# An antibody Fv against a DUF6894 protein

The binder covers a surface formed by a helix, parts of the strands and neighbouring loops, where hydrophobic side chains lie among mostly acidic charged ones. This surface belongs to a DUF6894 domain-containing protein from Rhizobiaceae, and the sequence may be one domain of it.

Target: MSRYYFDLRNGDGPLRDEHGIEIGTRSDIVHEVTKILVGLASDELPTTDRATISVKVRDEDGKVLSVSTLFFRHEWIDVR

Starting design: VH: EVQLVQSGAEVKKPGASVKVSCKASGYTFTDYRMHWVRQAPGQGLEWIGYINPRRGRTTYRRKFQGRVTMTADTSTSTVYMELSSLRSEDTAVYYCARILTFYHPEAFAYWGQGTLVTVSS VL: DVQVTQSPSSLSASVGDRVTITCRSSQSPLPLLPIGDPSWYLHKPGKAPQLLIYEASKRASGVPDRFSGSGSGTDFTLTISSLQPEDFATYYCQQSYGRLRTFGQGTKVEIK

Predicted complex (target, then binder):
Amino acid sequence: MSRYYFDLRNGDGPLRDEHGIEIGTRSDIVHEVTKILVGLASDELPTTDRATISVKVRDEDGKVLSVSTLFFRHEWIDVR
Amino acid sequence: EVQLVQSGAEVKKPGASVKVSCKASGYTFTDYRMHWVRQAPGQGLEWIGYINPRRGRTTYRRKFQGRVTMTADTSTSTVYMELSSLRSEDTAVYYCARILTFYHPEAFAYWGQGTLVTVSS
Amino acid sequence: DVQVTQSPSSLSASVGDRVTITCRSSQSPLPLLPIGDPSWYLHKPGKAPQLLIYEASKRASGVPDRFSGSGSGTDFTLTISSLQPEDFATYYCQQSYGRLRTFGQGTKVEIK
């Protein structure tokens, strides 16, 4: 078990995670990132037609382990 | 240390408006939504809505839509909740609350001391 | 709207007792937008609510280990393994649905 930090970048700028989550395996890190992205999307994306949400995973030493990005775009094609 | 300090108690007549403030300190104000929750006498906690102070975006519970307005002043790190067309059932203690982290948006970790609003004729 | 119901509404207990409070939500009206895992709060008259549990089972900082949360789906439980004098209070669960938040009606834990 180690503590990992989830830094957010969305349309409002960067947000550094100071809390972190205790996680035991690399696959559990991916699961946690996915859960975070889905939660952010459910709270944020319905208010916009275009968004990019990125989450960086840092370990306790500050090393960046991964970056995960969700991109959303909605376009009406039947109205000009 | 995160602190949320609310304005003092208010007494209002039916039909008036009230504006309650919540001054935040100990963290980057624009990084977190601010929620409002109330408790009427003898009743449970009731969620009212939130504001994201970064751009002033709000979400209100349907029953308050049209009567509540939340605003944020980033220069003073202060959120305001205004409730209009007051009725006696709006008598309650009003709390501001901040989430634990941006990815725990349902976890209200920090609370103001509460503001009693009394609506009586 | 999503309904969140606590059980029981009140209970009487003695110091040292094991206390169990349940929180049940209605089904999500949109299957792809699930109801979030609950958070639990302790509330005493004249004081602000205190976060005890978030994400169904995670204890907030400084919360004693006698408080535990469990459950899944629509049914969740707060357990106090050995009730202490400071634990006599009203307890609330709260669940999210998208941007909305709903508190249960509360459970008052009283001294027997």

Binder residues carry VH or VL, and residues without a chain label are the target's. Numbering is sequential along each chain and follows no antibody scheme. All structures are predictions and all outcomes are computed interface scores, with no experiment behind them. Each step mutates the running best and is compared with it.

## CDR3 and the end of the helix

Q: Step 1 makes VH E106H + VL R99G, one mutation in each CDR3. How does it compare with the start?

A: Predicted affinity increases, and both mutations are carried forward. VH E106 has no stable partner, whereas the histidine lies against G39 and hydrogen bonds to its backbone and to S42. VL R99 rests on D43, and the glycine instead makes a main-chain hydrogen bond with S42. Elsewhere, CDR-H3 gains contact with D17 and loses contacts with H19 and L40. Removing a negative charge near D43 may help, but this step cannot divide the credit.

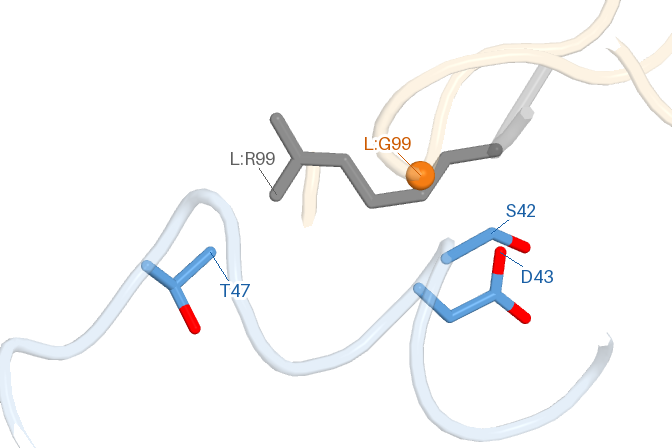
VL R99G beside S42, D43 and T47, with the old side chain in gray, the new residue in orange and target residues in blue. Throughout, dashed lines are the polar contacts of just the one model drawn; the text follows the consensus of the predictions, so the two can differ.

Q: Step 2 exchanges one basic residue for another in CDR-L3, VL R101K. Does the choice matter?

A: The lysine is expected to reduce affinity. It keeps the salt bridge to D43, but VH H106 loses G39, and the backbone bond of VL G99 moves from S42 to D43. Arginine's flat, branched tip may hold this region in a way that charge alone does not.

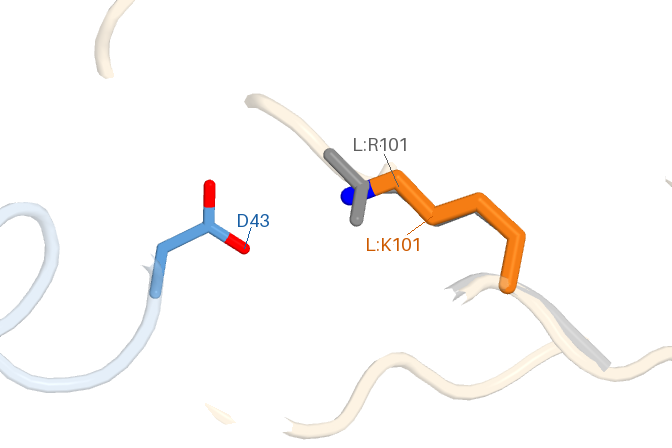
VL R101K near D43, with the old binder laid onto the new pose.

## The D12 loop and the helix

Q: What does VH R33Y, in CDR-H1, do in step 3?

A: Predicted affinity decreases. The tyrosine touches D12 and D43 and hydrogen bonds to D12, but the arginine's salt bridge to D43 is gone. Bonds from VH R54 and VH H106 to the target backbone also disappear. A neutral ring seems a poor exchange for a positive charge between aspartates.

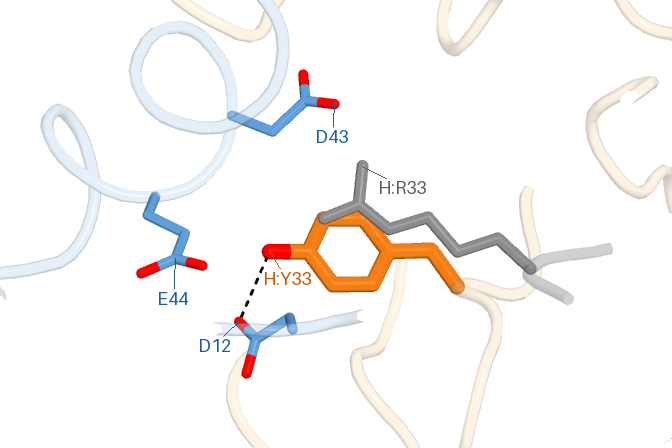
VH R33Y with D12, D43 and E44.

Q: Step 4 places amides in CDR-H2 and CDR-H3, VH R54N + VH H106Q. What follows?

A: The pair is inferior by the score. VH N54 keeps the bond to the D12 backbone but lacks the arginine's contact with L15. VH Q106 only grazes the helix where histidine bonds to G39 and S42, and VH R55 loses its bond to G11. Either mutation could be responsible.

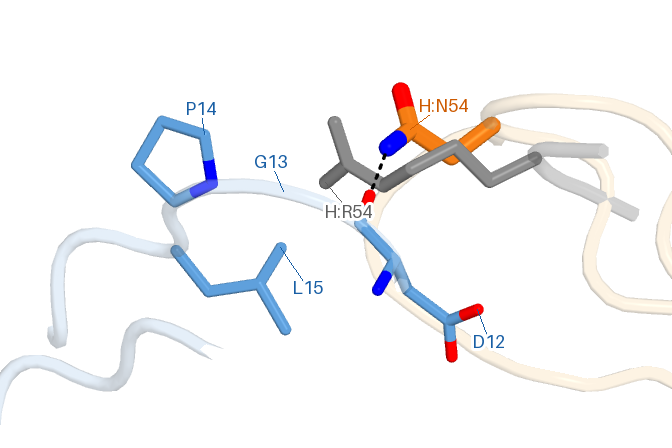
VH R54N with D12, G13, P14 and L15.

Q: Step 5 makes VH R54N alone. How does it fare?

A: It is expected to hurt on its own too. The D12 backbone bond again survives and the L15 contact again goes, suggesting that arginine's long side chain usefully covers the leucine. The separate effect of VH H106Q remains unknown.

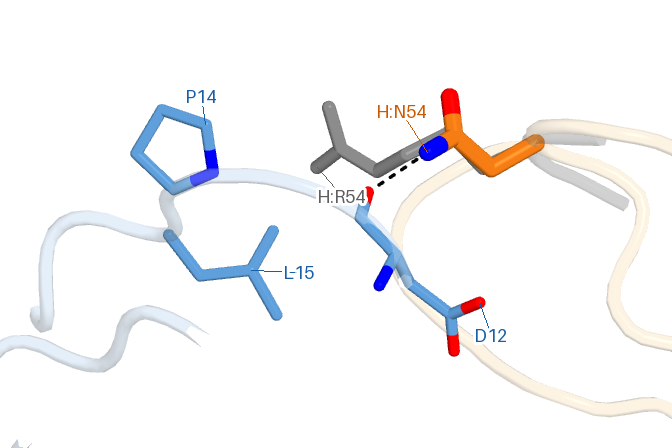
VH R54N with D12, P14 and L15.

Q: Step 6 changes charges in CDR-L2 and CDR-L3 with VL K58N + VL R101E. What is the effect?

A: Predicted affinity falls. The salt bridges from VL K58 to E32 and from VL R101 to D43 vanish, and neither replacement finds a lasting partner. The pose shifts, VH H106 loses G39, and VL G99 loses its bond to S42. Glutamate near D43 is plausibly repulsive, although neither mutation is tested alone.

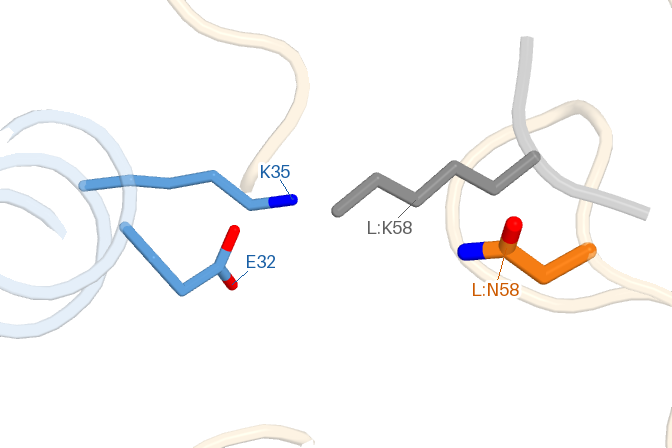
VL K58N with E32 and K35.

## The hydrophobic patch and its surroundings

Q: Step 7 combines VH R55N + VH F102P, in CDR-H2 and CDR-H3. Which way does the score go?

A: This design is superior by the score and becomes the running best. VH N55 merely brushes G11 and D12, where the arginine has a backbone bond and close contact. VH F102 spreads over L8, L15, R16 and D17, while proline keeps only L15. However, VH Y103 now reaches L8, and VH R33 gains a salt bridge to D12. Proline may restrain the loop in a shape that seats other residues better.

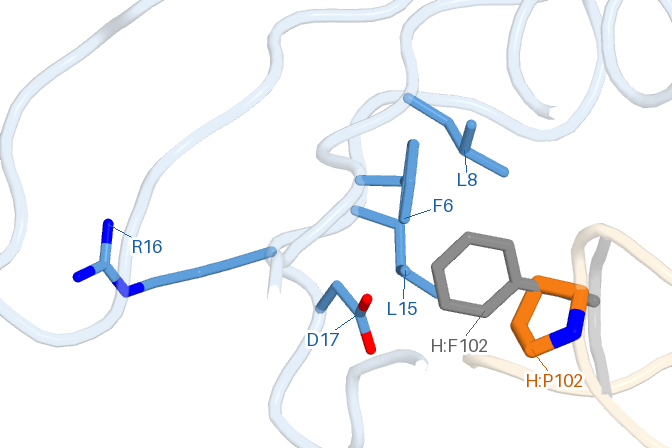
VH F102P with F6, L8, L15, R16 and D17.

Q: Step 8 puts a large aromatic residue in CDR-L1, VL L32W. What happens?

A: Predicted affinity is about unchanged, and the running best keeps leucine. Neither side chain engages the target consistently. VL P34 gains contact with K35 and VL I35 with V38, while VL L33 loses L45, so the loop seems to trade contacts without net benefit.

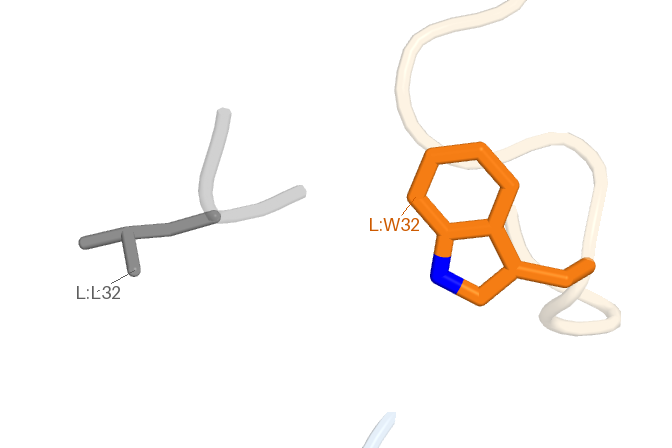
VL L32W with the old binder laid onto the new pose and no target residue close enough to draw.

Q: Step 9 swaps one ring for another in CDR-H3, VH H106F. How do they compare?

A: Phenylalanine is expected to reduce affinity. It still lies on G39 but cannot make the hydrogen bonds that histidine now forms with the G39 backbone, S42 and D43. This part of the helix appears to favor a ring with polar atoms.

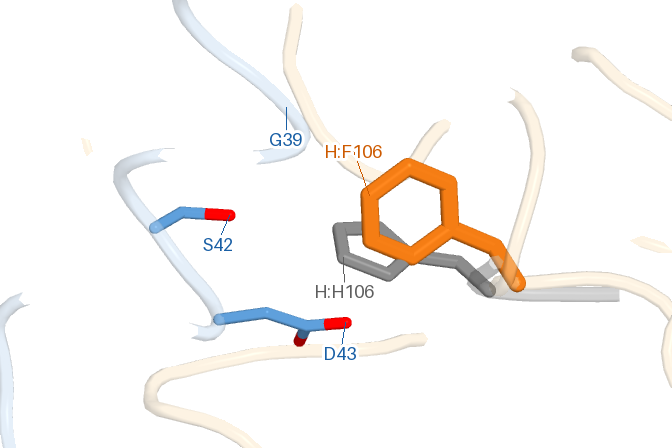
VH H106F with G39, S42 and D43.

Q: What comes of VH P102F + VH H106R, both in CDR-H3, in step 10?

A: Predicted affinity decreases sharply. The phenylalanine regains L8 and D17 while VH Y103 loses L8. VH R106 makes only glancing contact with the helix, without histidine's hydrogen bonds, and VH R33 loses its salt bridge to D43. The pair seems to disturb the hydrophobic patch and the helix contacts together.

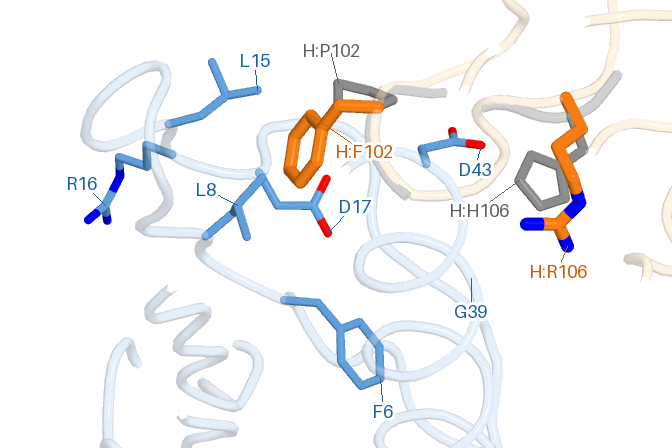
VH P102F + VH H106R with F6, L8, L15, R16, D17, G39 and D43.

Q: Step 11 restores a starting residue in CDR-L3, VL G99R. What is the result?

A: The reversal is inferior by the score. Glycine here only skims S42, D43 and P46, whereas arginine lies against D43 and T47 and hydrogen bonds to T47. Yet VH H106 loses its bond to the G39 backbone. A side chain at this position may push the helix out of its preferred fit, at a cost that its own contacts do not repay.

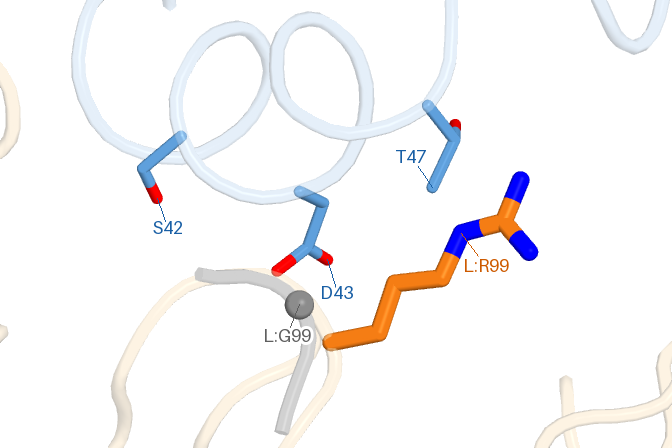
VL G99R with S42, D43 and T47.

Q: Step 12 makes VH P102F by itself. How does it compare with the running best?

A: It is expected to hurt. Phenylalanine touches F6, L8, L15 and D17, much more than proline does, but VH Y103 again loses L8, and VL L33 loses L45. This supports a contribution from proline in step 7, perhaps by leaving room for the tyrosine. The drop is smaller than in step 10, which suggests that VH H106R adds harm there.

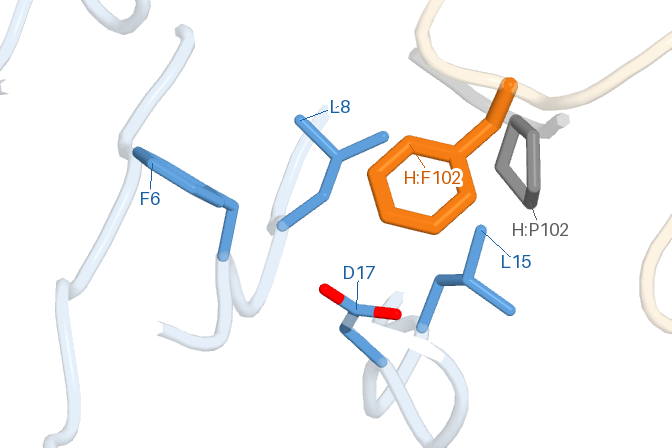
VH P102F with F6, L8, L15 and D17.

Q: Step 13 removes a hydroxyl from CDR-H3 with VH Y103F. What changes?

A: Predicted affinity goes down. The ring stays in the patch, gaining F6 and L15 and losing I21, but the hydrogen bond to D17 is gone. VH R33 also loses its salt bridge to D12, although VH N55 gains a bond there. The hydroxyl probably helps to orient the ring through D17.

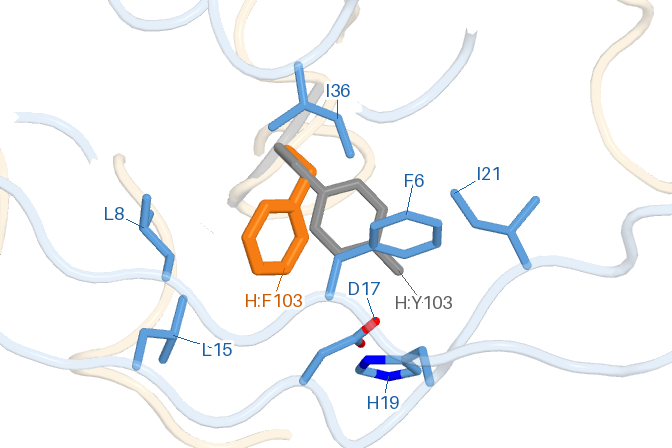
VH Y103F with F6, L8, L15, D17, H19, I21 and I36.

Q: Step 14 brings long, flexible side chains to CDR-H2 and CDR-H3, VH N52K + VH P102M. How does it fare?

A: The pair is expected to reduce affinity. Lysine replaces a hydrogen bond to D12 with salt bridges to D12 and E44, and methionine reaches L8 as well as L15. But the pose shifts, VH Y103 loses L8, and the bonds from VH R54 to P14 and from VH H106 to D43 break. The disruption may outweigh the new salt bridges, though neither mutation can be blamed alone.

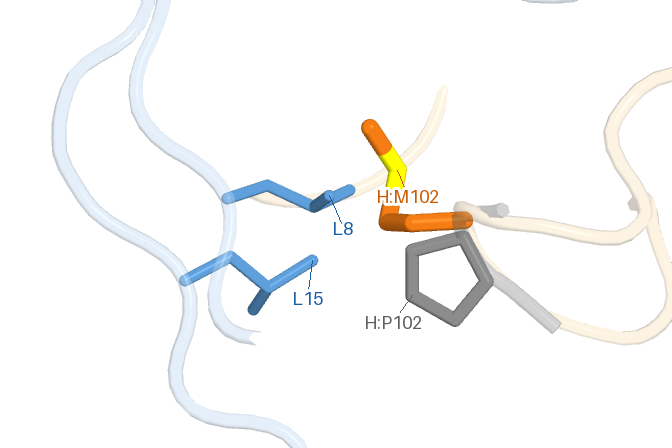
VH P102M with L8 and L15.

## The helix around L40 and S42

Q: Step 15 adds a small polar side chain to CDR-L3, VL G99S. What does it do?

A: The design is far inferior by the score. Serine, like glycine, hardly meets the target, while VH H106 loses its bond to G39 and VL L33 loses L45. The contacts do not explain so large a drop. Since both serine and arginine fall short, the loop may need a backbone conformation or close approach that glycine allows.

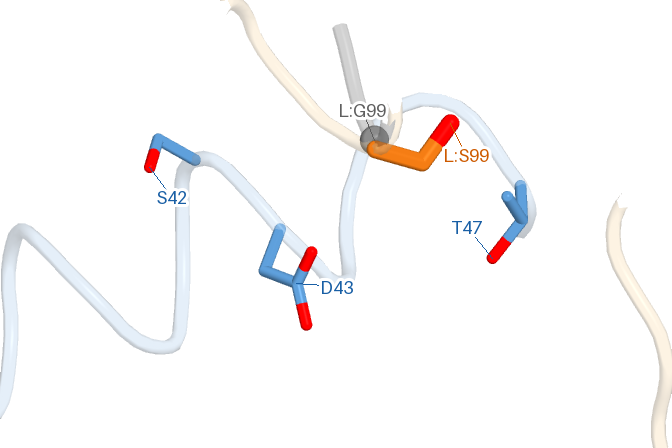
VL G99S with S42, D43 and T47.

Q: Step 16 replaces a proline in CDR-H3, VH P105L. What is the outcome?

A: Predicted affinity increases, and the leucine joins the running best. Proline sits at the limit of contact with L40 and D43, whereas leucine settles against L40. VH N55 also gains a hydrogen bond to D12. The longer hydrophobic side chain probably fills space beside the helix that proline leaves open.

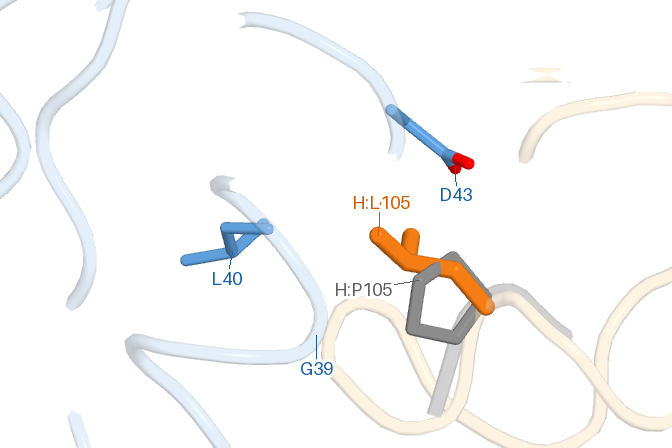
VH P105L with G39, L40 and D43.

Q: Step 17 gives a CDR-L1 glycine a side chain, VL G36L. How does the design respond?

A: The mutation is expected to enhance affinity and is kept. Glycine has no persistent contact, while leucine rests against S42, although VH R57 loses its bond to the G11 backbone. The gain plausibly comes from covering more of the helix.

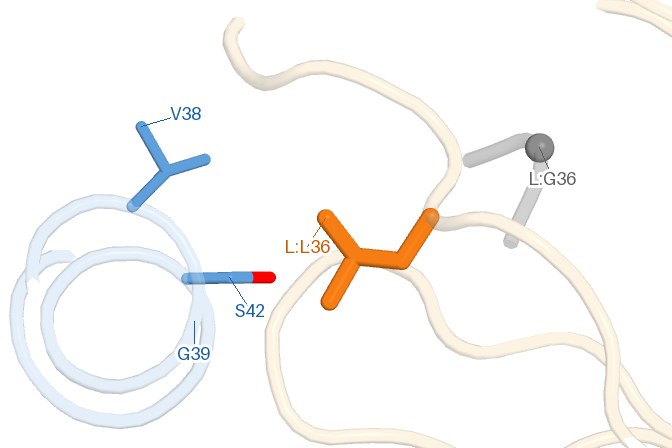
VL G36L with V38, G39 and S42.

## The whole interface

The overall best is the design from step 17, carrying VH R55N + VH F102P + VH P105L + VH E106H + VL G36L + VL R99G. It is far superior to the start by the score, and its interface is predicted with confidence.

Final design: VH: EVQLVQSGAEVKKPGASVKVSCKASGYTFTDYRMHWVRQAPGQGLEWIGYINPRNGRTTYRRKFQGRVTMTADTSTSTVYMELSSLRSEDTAVYYCARILTPYHLHAFAYWGQGTLVTVSS VL: DVQVTQSPSSLSASVGDRVTITCRSSQSPLPLLPILDPSWYLHKPGKAPQLLIYEASKRASGVPDRFSGSGSGTDFTLTISSLQPEDFATYYCQQSYGGLRTFGQGTKVEIK

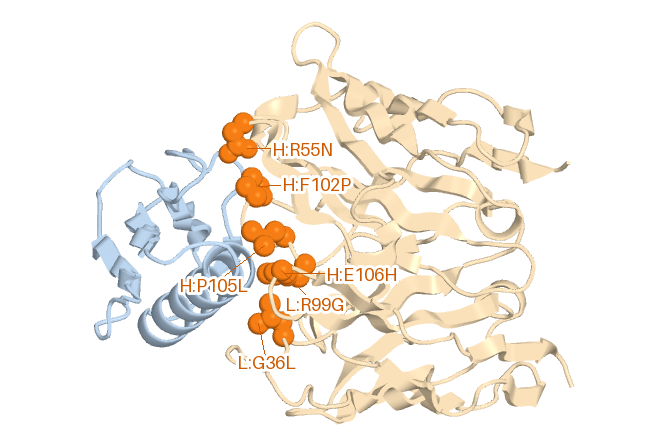
The final complex, with the target in pale blue, the binder in pale orange and side chains that differ from the start as orange spheres.

At the hydrophobic patch, the predictions favor VH Y103, whose ring meets L8, I21 and I36 and whose hydroxyl bonds to D17, with compact VH P102 beside it. Along the helix, they favor the polar ring of VH H106 over G39, hydrophobic VH L105 against L40, VL L36 against S42, and no side chain at VL G99. At the aspartates, they favor arginine: VH R33 bridges D12 and D43, VL R101 pairs with D43, and VH R54 holds the backbone of the D12 loop.

The predictions argue against replacing those arginines or VH H106, removing the hydroxyl of VH Y103, or enlarging VH P102 or VL G99. A residue that gains contacts of its own can still lower predicted affinity, so each mutation is best judged together with what its neighbours lose.